Substitutions in an antibody Fv designed against the endoribonuclease Cas2

The site on the CRISPR-associated endoribonuclease Cas2 mixes lysines, arginine, acids and amides with a few hydrophobic side chains. An antibody that covers it must replace the water around these polar groups with suitable partners while fitting closely against the nonpolar surface between them.

Target sequence: MTENMYYVAYDITDNDVRTAVIQILKNAGFTRIQKSVFCGKISGQQKKDIIEMVKTQITDNDSFYMFLACKQCFGKITIVGKPFDKEYVSNEKGAEVF

Starting Fv: VH: EVKLLESGPGLVQPSQTLSLTCTVSGFSLTSYQVSWVRQPPGKGLEWIAAIYAFGQKQYNSALKSRLSINRDTSKSQVFLKMNSLQTEDTAIYFCTRGKGLGALDYWGPGTMVTVSS VL: DIQMTQSPPSLSASLGDKVTITCQASQDIFGEVAWYQQKPGKAPRQLIRYASKLALGTPSRFSGSGSGRDFSFSISNVASEDIASYYCLQFFTGMTFGAGTKLEIK

Computed backbone of the complex, before any changes:
């Protein structure tokens, strides 16, 4: 089963809705890398399942973006300030971050 | 009723491979993560590995090269393998479940693993 | 890796006291901390989840608070059954337990 790396960024105002979305992502094995940014590796079917679950939670004023990160693209992310553990997130050795 | 139960070999020799099984009931492995946590005698708790509801795996970075976590969802079992055992791996090994922001909410009673010549 | 610095390592209290245990994370963990009680020879029991929410069956004399990097766990009206070791857990990225605090009753 083919898995791809995704970044997720969301803007959700209601605390209960935001908590529900965070629980969906964490239960799916996504790693939280910033307050409203997650990163994780999932199959195409798992992506569809996550989207369906998130749709039941959010409103028209909320946003939930999933950005596909190809393997090479993931290694090229520029980080300024506090890094996240790329190896932990991808289950691979990542490029050095600073 | 949620239950987790660890089983393992008890005594193993250094350099051997540890194999542990966590058998769960009262919840589905496709709905909850299961983690392994160990505790050396007289010491604190150390998270080792997790397998999430979708089957994604995460490992303690210091131990990752020696660990493998797997599951059989139809048998409600989670497995931990740890290669190249050393005496420092002597500990009680717990399996525990979690979901989202609930962290690790139910724990097994633990199984003692002694690594000794 | 996220470090959790728990203090104090041990603590002695009288019945009825209020005690407070702290954990400091090496980075902001956005409230993703839980607190556990472990009695000798037993598995840990979750008391607090998500910084301040009582786990099912946790007496109200237990409480948690904090944000950012700094988190506190308190027991009001300490009772003899509270003799145990207490651990914080961060679950923001991976999982890291604090070193623990042993509570004794005078």
């Amino acid at each position: 089963m083919t898995e791809n790396m995704y970044y997720v960024a969301y803007d959700i105002t209601d605390n209960d809705v935001r908590t529900a979305v965070i629980q969906i992502l964490k239960n799916a094995g996504f790693t939280r890398i910033q307050k409203s940014v997650f990163c994780g590796k999932i199959s195409g079917q798992q992506k569809k399942d996550i989207i369906e679950m998130v749709k039941t939670q959010i409103t028209d004023n909320d946003s939930f973006y999933m950005f596909l990160a190809c393997k090479q693209c993931f290694g090229k992310i520029t980080i300024v300030g506090k890094p996240f553990d790329k190896e932990y997130v991808s289950n691979e050795k990542g490029a050095e971050v600073f | 009723e949620v239950k987790l139960l660890e089983s393992g070999p008890g005594l193993v020799q250094p350099s051997q491979t540890l194999s542990l099984t966590c058998t769960v009931s009262g919840f589905s492995l496709t709905s909850y993560q299961v983690s392994w946590v160990r505790q050396p005698p007289g010491k604190g708790l150390e998270w080792i590995a997790a397998i999430y509801a979708f089957g994604q795996k995460q490992y303690n970075s210091a131990l990752k090269s020696r660990l493998s976590i797997n599951r059989d969802t139809s048998k409600s079992q989670v497995f931990l393998k740890m290669n190249s055992l050393q005496t420092e791996d002597t500990a009680i090994y717990f399996c525990t479940r979690g979901k989202g922001l609930g962290a690790l909410d139910y724990w097994g009673p633990g199984t003692m693993v002694t690594v000794s010549s | 890796d996220i470090q959790m610095t728990q203090s104090p390592p041990s603590l002695s209290a009288s019945l009825g006291d209020k005690v407070t245990i702290t954990c400091q994370a090496s980075q902001d963990i956005f409230g993703e901390v839980a607190w556990y009680q472990q009695k000798p020879g037993k598995a840990p029991r979750q008391l607090i989840r998500y910084a301040s929410k009582l786990a099912l069956g946790t007496p109200s004399r237990f409480s948690g608070s904090g944000s950012g990097r700094d988190f506190s766990f308190s027991i009001s009206n300490v009772a003899s059954e509270d003799i145990a070791s207490y651990y914080c857990l961060q679950f923001f990225t991976g999982m890291t337990f604090g070193a623990g605090t042993k509570l004794e009753i005078k």

Every structure and every statement about binding here is a computed prediction, not a measurement. Numbering is sequential along each chain. Antibody residues are marked HC (heavy chain) or LC (light chain), and unmarked residues belong to the target. Each variant is built on and compared with the parent, the best design at that point.

The first variant is HC A53G + HC L101S + LC G94R. In the starting design, HC A53 and LC G94 hydrogen-bond through their backbones to N27 and Y88, respectively, and HC L101 lies against I22, Q23 and K26. Due to these substitutions, the predicted interaction is severely undermined. No reliable binding mode emerges, so the cause cannot be localized.

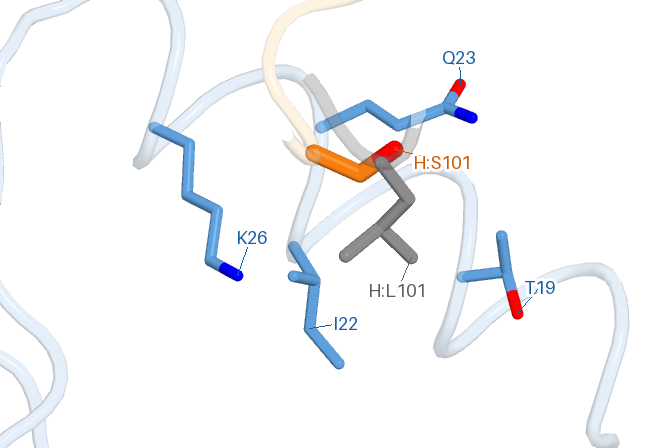
HC L101S beside T19, I22, Q23 and K26, with the old side chain gray, the new one orange and target residues blue. Here and below, any dashes link polar atoms that lie close in one sampled model; some don't hold up in repeat predictions, and the text doesn't count them.

HC G100R + LC G94A replaces two glycines, the first grazing Q23, K26 and N27, the second bonded to Y88. The pair is expected to lower affinity sharply. The complex cannot be modelled with confidence; one or both sites may lack room for a side chain.

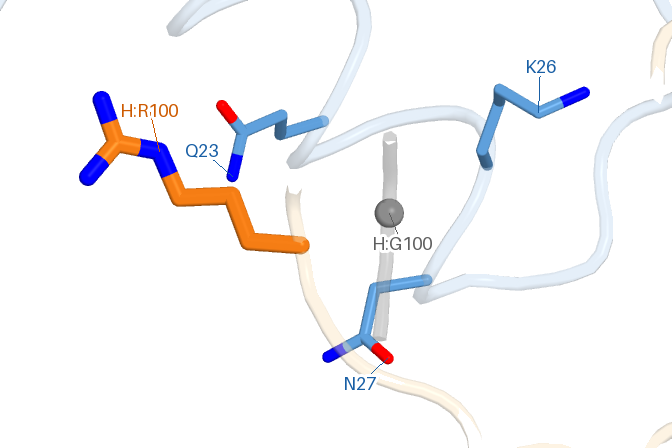
HC G100R, overlaid on the parent's pose, with Q23, K26 and N27.

In HC Y52L + HC G98Y + LC F92V, the original residues respectively rest on G29, skim N27 and lean on R32. The variant's predicted grip is looser than before. The leucine and valine make only marginal contact, the new tyrosine finds no stable partner, and the pose shifts, losing hydrogen bonds to E3, N27 and Q46 while gaining one to A28.

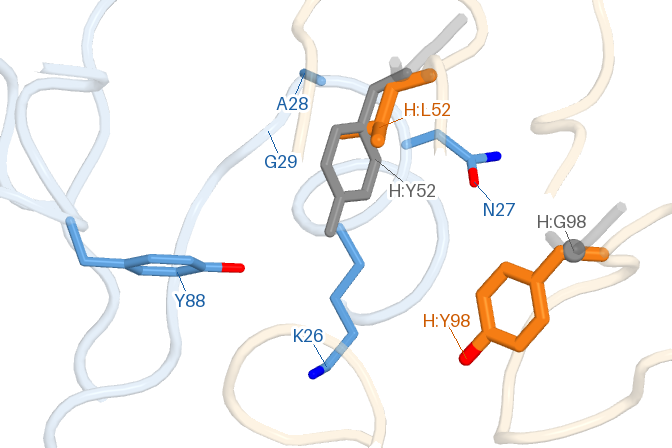
HC Y52L + HC G98Y with K26, N27, A28, G29 and Y88.

HC Q58K alters a CDR-H2 glutamine that lies against Y88 and hydrogen-bonds to its side chain and backbone. Due to this substitution, the modelled interaction is reinforced, and the variant becomes the parent. Lysine bonds to N91 and to the backbones of Y88 and V89, probably because its long arm carries a charged donor to a cluster of oxygens. The framework also engages, including a salt bridge from HC K64 to E87, although HC Q56 loses E3.

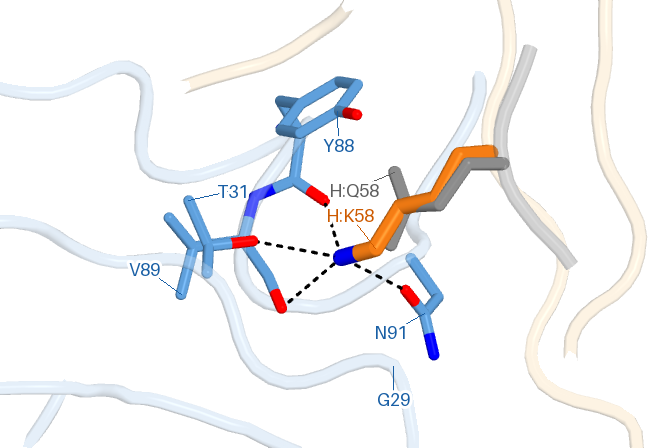
HC Q58K with G29, T31, Y88, V89 and N91.

HC L101R replaces the CDR-H3 leucine seated on I22, Q23 and K26. It is expected to lower affinity for the target. Arginine contacts T19 instead, and framework contacts with F98 disappear. A compact hydrophobic group likely suits this helix face better than a positive charge near K26.

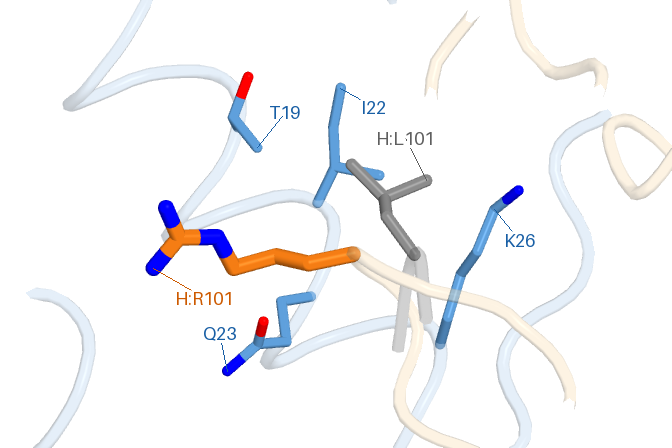
HC L101R with T19, I22, Q23 and K26.

HC L101N + LC E32N changes the same leucine and a glutamate that forms salt bridges with K26 and R32. The computed grip is far looser than before. No dependable pose results, plausibly because hydrophobic contact and charge pairing around K26 are removed together.

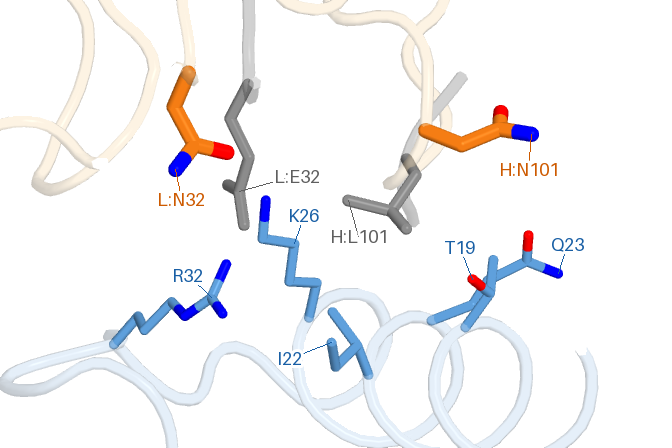
HC L101N + LC E32N with T19, I22, Q23, K26 and R32.

HC Q33I + HC A53I concerns two residues that only brush N27 in the parent. Due to the pair, the predicted interaction is reinforced, and both are carried forward. The isoleucines close around N27, which gains backbone hydrogen bonds from HC I53 and HC G100 while losing one from HC S31. Snugger enclosure may outweigh that loss and the loss of F98 contacts, though neither isoleucine is tested alone.

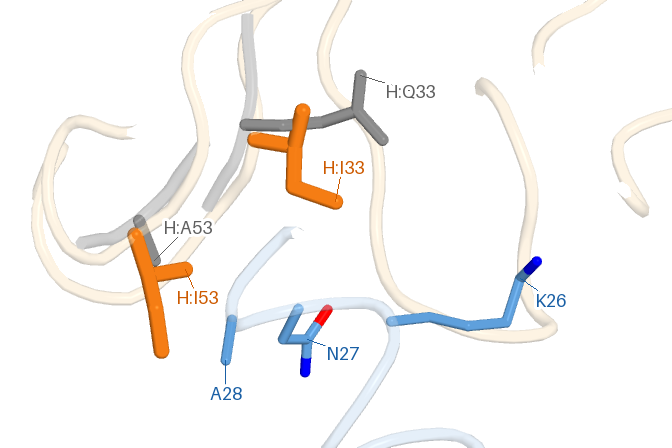
HC Q33I + HC A53I with K26, N27 and A28.

HC K58M exchanges the lysine bonded to Y88, V89 and N91 for an uncharged residue of similar length. It is expected to lower affinity. Methionine still lies on Y88, but the hydrogen bonds go, as does the HC K64 salt bridge. This suggests that the amino group matters, beyond reach alone.

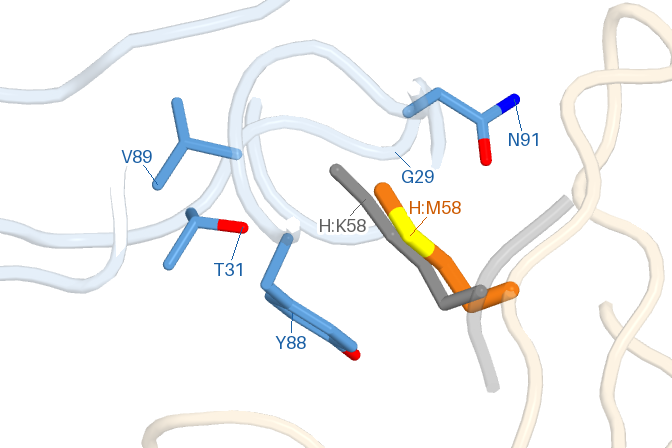
HC K58M with G29, T31, Y88, V89 and N91.

HC Y52S + HC I53V + HC K58M repeats that change, also shrinking the tyrosine that now spans K26 to G29 and an isoleucine against N27. The predicted grip is looser than before. Valine preserves the N27 contacts, serine trades broad coverage for a hydrogen bond to the A28 backbone, and methionine again offers Y88 only nonpolar contact. The missing lysine could suffice to explain the decline.

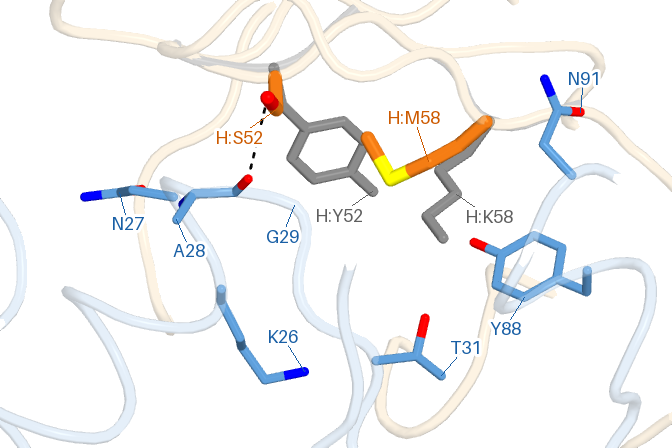
HC Y52S + HC K58M with K26, N27, A28, G29, T31, Y88 and N91.

In HC K57Q + LC Y50W + LC F92Y, the lysine scarcely reaches N91, the tyrosine has no consistent partner, and the phenylalanine lies on R32 with its backbone bonded to K26. With these substitutions, the modelled interaction is essentially undisturbed, and the parent stays. Tryptophan reaches T19 and the new tyrosine bonds to the R32 backbone, without evident net benefit.

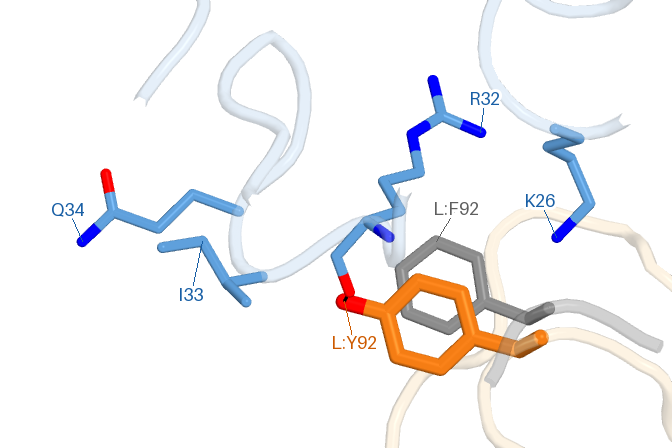
LC F92Y with K26, R32, I33 and Q34.

HC I33A + HC Y52L + LC F92D replaces residues that cover N27, the stretch from K26 to G29, and R32, respectively. The combination is expected to lower affinity. Aspartate gains a salt bridge to R32, but alanine and leucine hardly meet the target, and hydrogen bonds to Q46 and V89 lapse. Poorer coverage around N27 is a likely contributor.

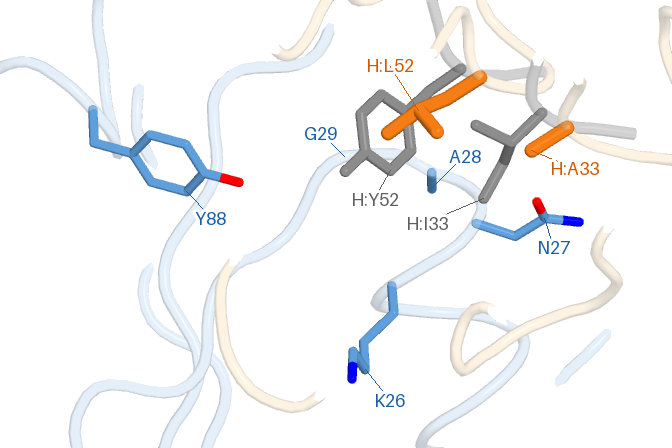
HC I33A + HC Y52L with K26, N27, A28, G29 and Y88.

LC F92W enlarges the ring resting on R32. The predicted grip is no tighter or looser than before, and the phenylalanine is retained. Tryptophan extends to Q34 and K35 and keeps the backbone bond to K26, so added contact here apparently brings little.

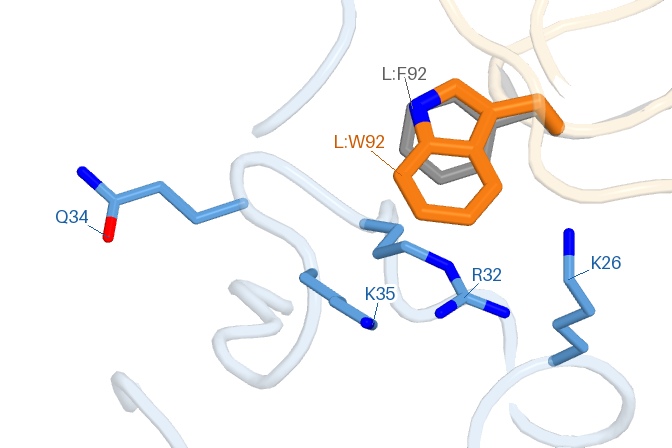
LC F92W with K26, R32, Q34 and K35.

HC Y59W + HC K99V + LC F92T changes a tyrosine against K93, a lysine at the fringe of N27, and the same phenylalanine. Due to these substitutions, the computed interaction is reinforced, and all three enter the parent. Tryptophan covers both N91 and K93, whereas valine and threonine touch the target only lightly; LC F30 gains Q34, and LC F91 settles against K26. The larger ring, one fewer positive charge and a repositioned light chain could each contribute.

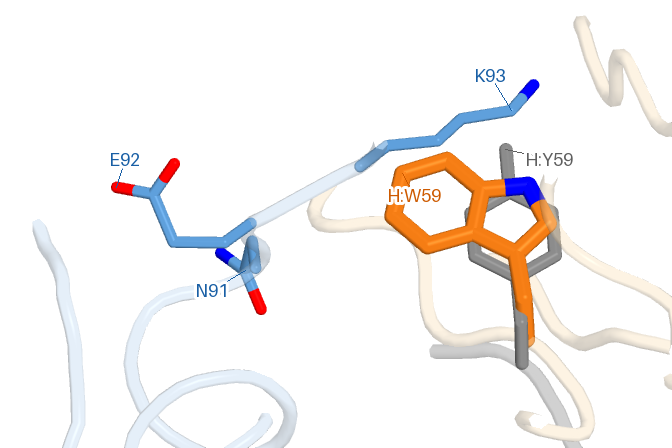
HC Y59W with N91, E92 and K93.

LC F91Y adds a hydroxyl to a residue that lies against K26 and bonds to it through the backbone. It is expected to leave affinity intact and is not adopted. Both contacts persist, and the hydroxyl finds no partner on the target.

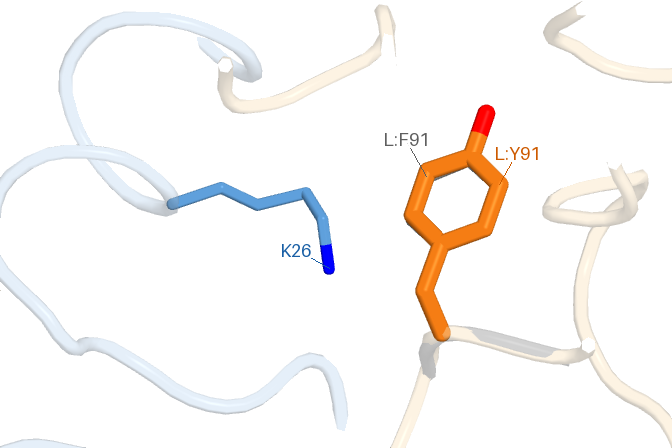
LC F91Y with K26.

In HC Y52T + LC D28N + LC F30L, the tyrosine covers A28 and G29, the aspartate grazes K82, and the phenylalanine spans R32, Q34 and K35. The modelled grip is far looser than before. Threonine makes little contact, asparagine remains peripheral, leucine keeps only R32, and hydrogen bonds to Q46 and V89 are lost. Removing two broad rings probably explains much of the effect.

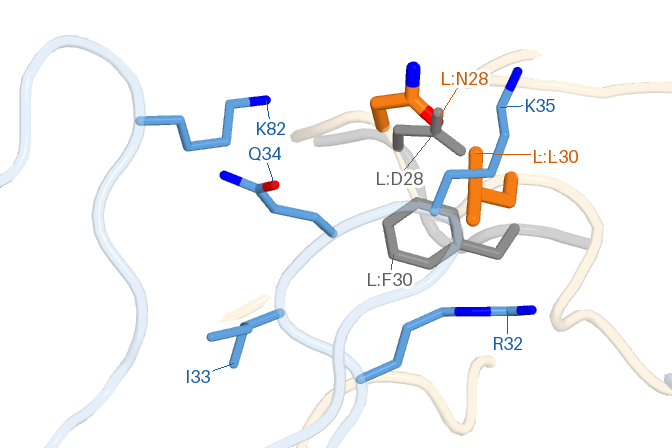
LC D28N + LC F30L with R32, I33, Q34, K35 and K82.

LC D28E lengthens the acid that just reaches K82. With this substitution, the predicted interaction is undisturbed, and the parent is unchanged. Glutamate forms no lasting contact, consistent with a position largely outside the interface.

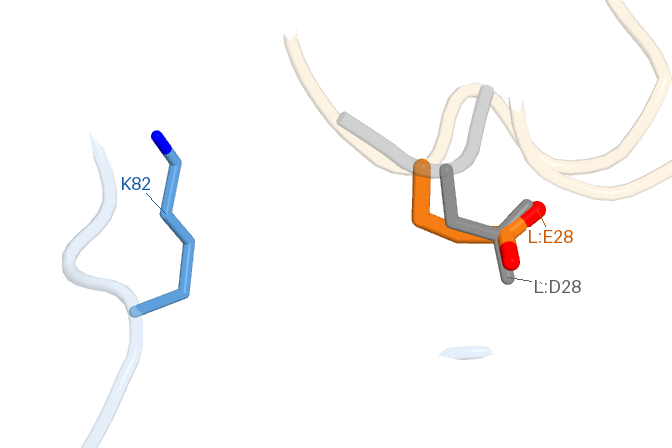
LC D28E with K82.

LC Q27W + LC F30E + LC E32W alters the glutamine against K82, the ring across R32, Q34 and K35, and the glutamate paired with K26 and R32. It is expected to lower affinity. LC W27 retains K82, LC E30 pairs with R32, and LC W32 touches I22, K26, R32 and F38. However, K26 loses its salt bridge and its nonpolar contacts with HC L101 and LC F91, which the added bulk seemingly cannot repay.

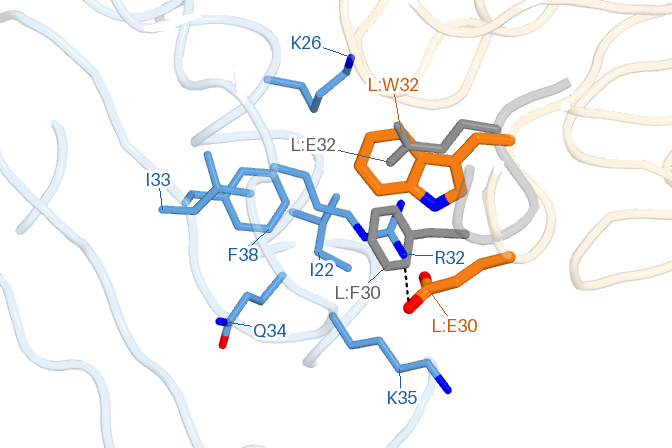
LC F30E + LC E32W with I22, K26, R32, I33, Q34, K35 and F38.

The best design overall carries HC Q33I + HC A53I + HC Q58K + HC Y59W + HC K99V + LC F92T. Its interface is confidently modelled, and it is predicted to bind far better than the starting Fv.

Final Fv: VH: EVKLLESGPGLVQPSQTLSLTCTVSGFSLTSYIVSWVRQPPGKGLEWIAAIYIFGQKKWNSALKSRLSINRDTSKSQVFLKMNSLQTEDTAIYFCTRGVGLGALDYWGPGTMVTVSS VL: DIQMTQSPPSLSASLGDKVTITCQASQDIFGEVAWYQQKPGKAPRQLIRYASKLALGTPSRFSGSGSGRDFSFSISNVASEDIASYYCLQFTTGMTFGAGTKLEIK

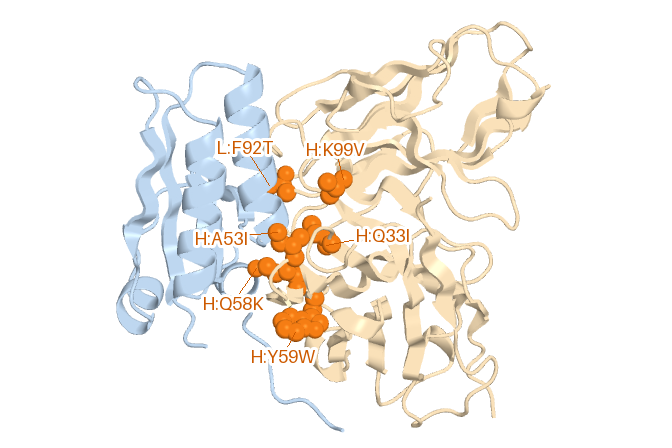
The final complex, with the target pale blue, the antibody pale orange and side chains that differ from the start as orange spheres.

For this target, the predictions most directly favor lysine at HC 58, donating hydrogen bonds to Y88, V89 and N91, and leucine over arginine at HC 101, against the helix face from T19 to K26. Combined substitutions further support branched hydrophobic residues at HC 33 and HC 53 around N27, an acid at LC 32 for K26 and R32, and aromatic rings at HC 52 over A28 and G29, at HC 59 along N91 and K93, and at LC 30 across R32, Q34 and K35. HC F54, against A28, Q46 and I50, and HC Q56, bonded to K41 and Q46, also carry the interface but are never varied.

The predictions discourage smaller residues at HC 52, polar ones at HC 101, loss of the LC 32 charge, and side chains at LC G94 or HC G100, although most of these are seen only in combination. LC 92 accommodates several rings or threonine, and conservative changes at LC 28 and LC 91 appear neutral, so none of these positions is predicted to reward extra bulk alone.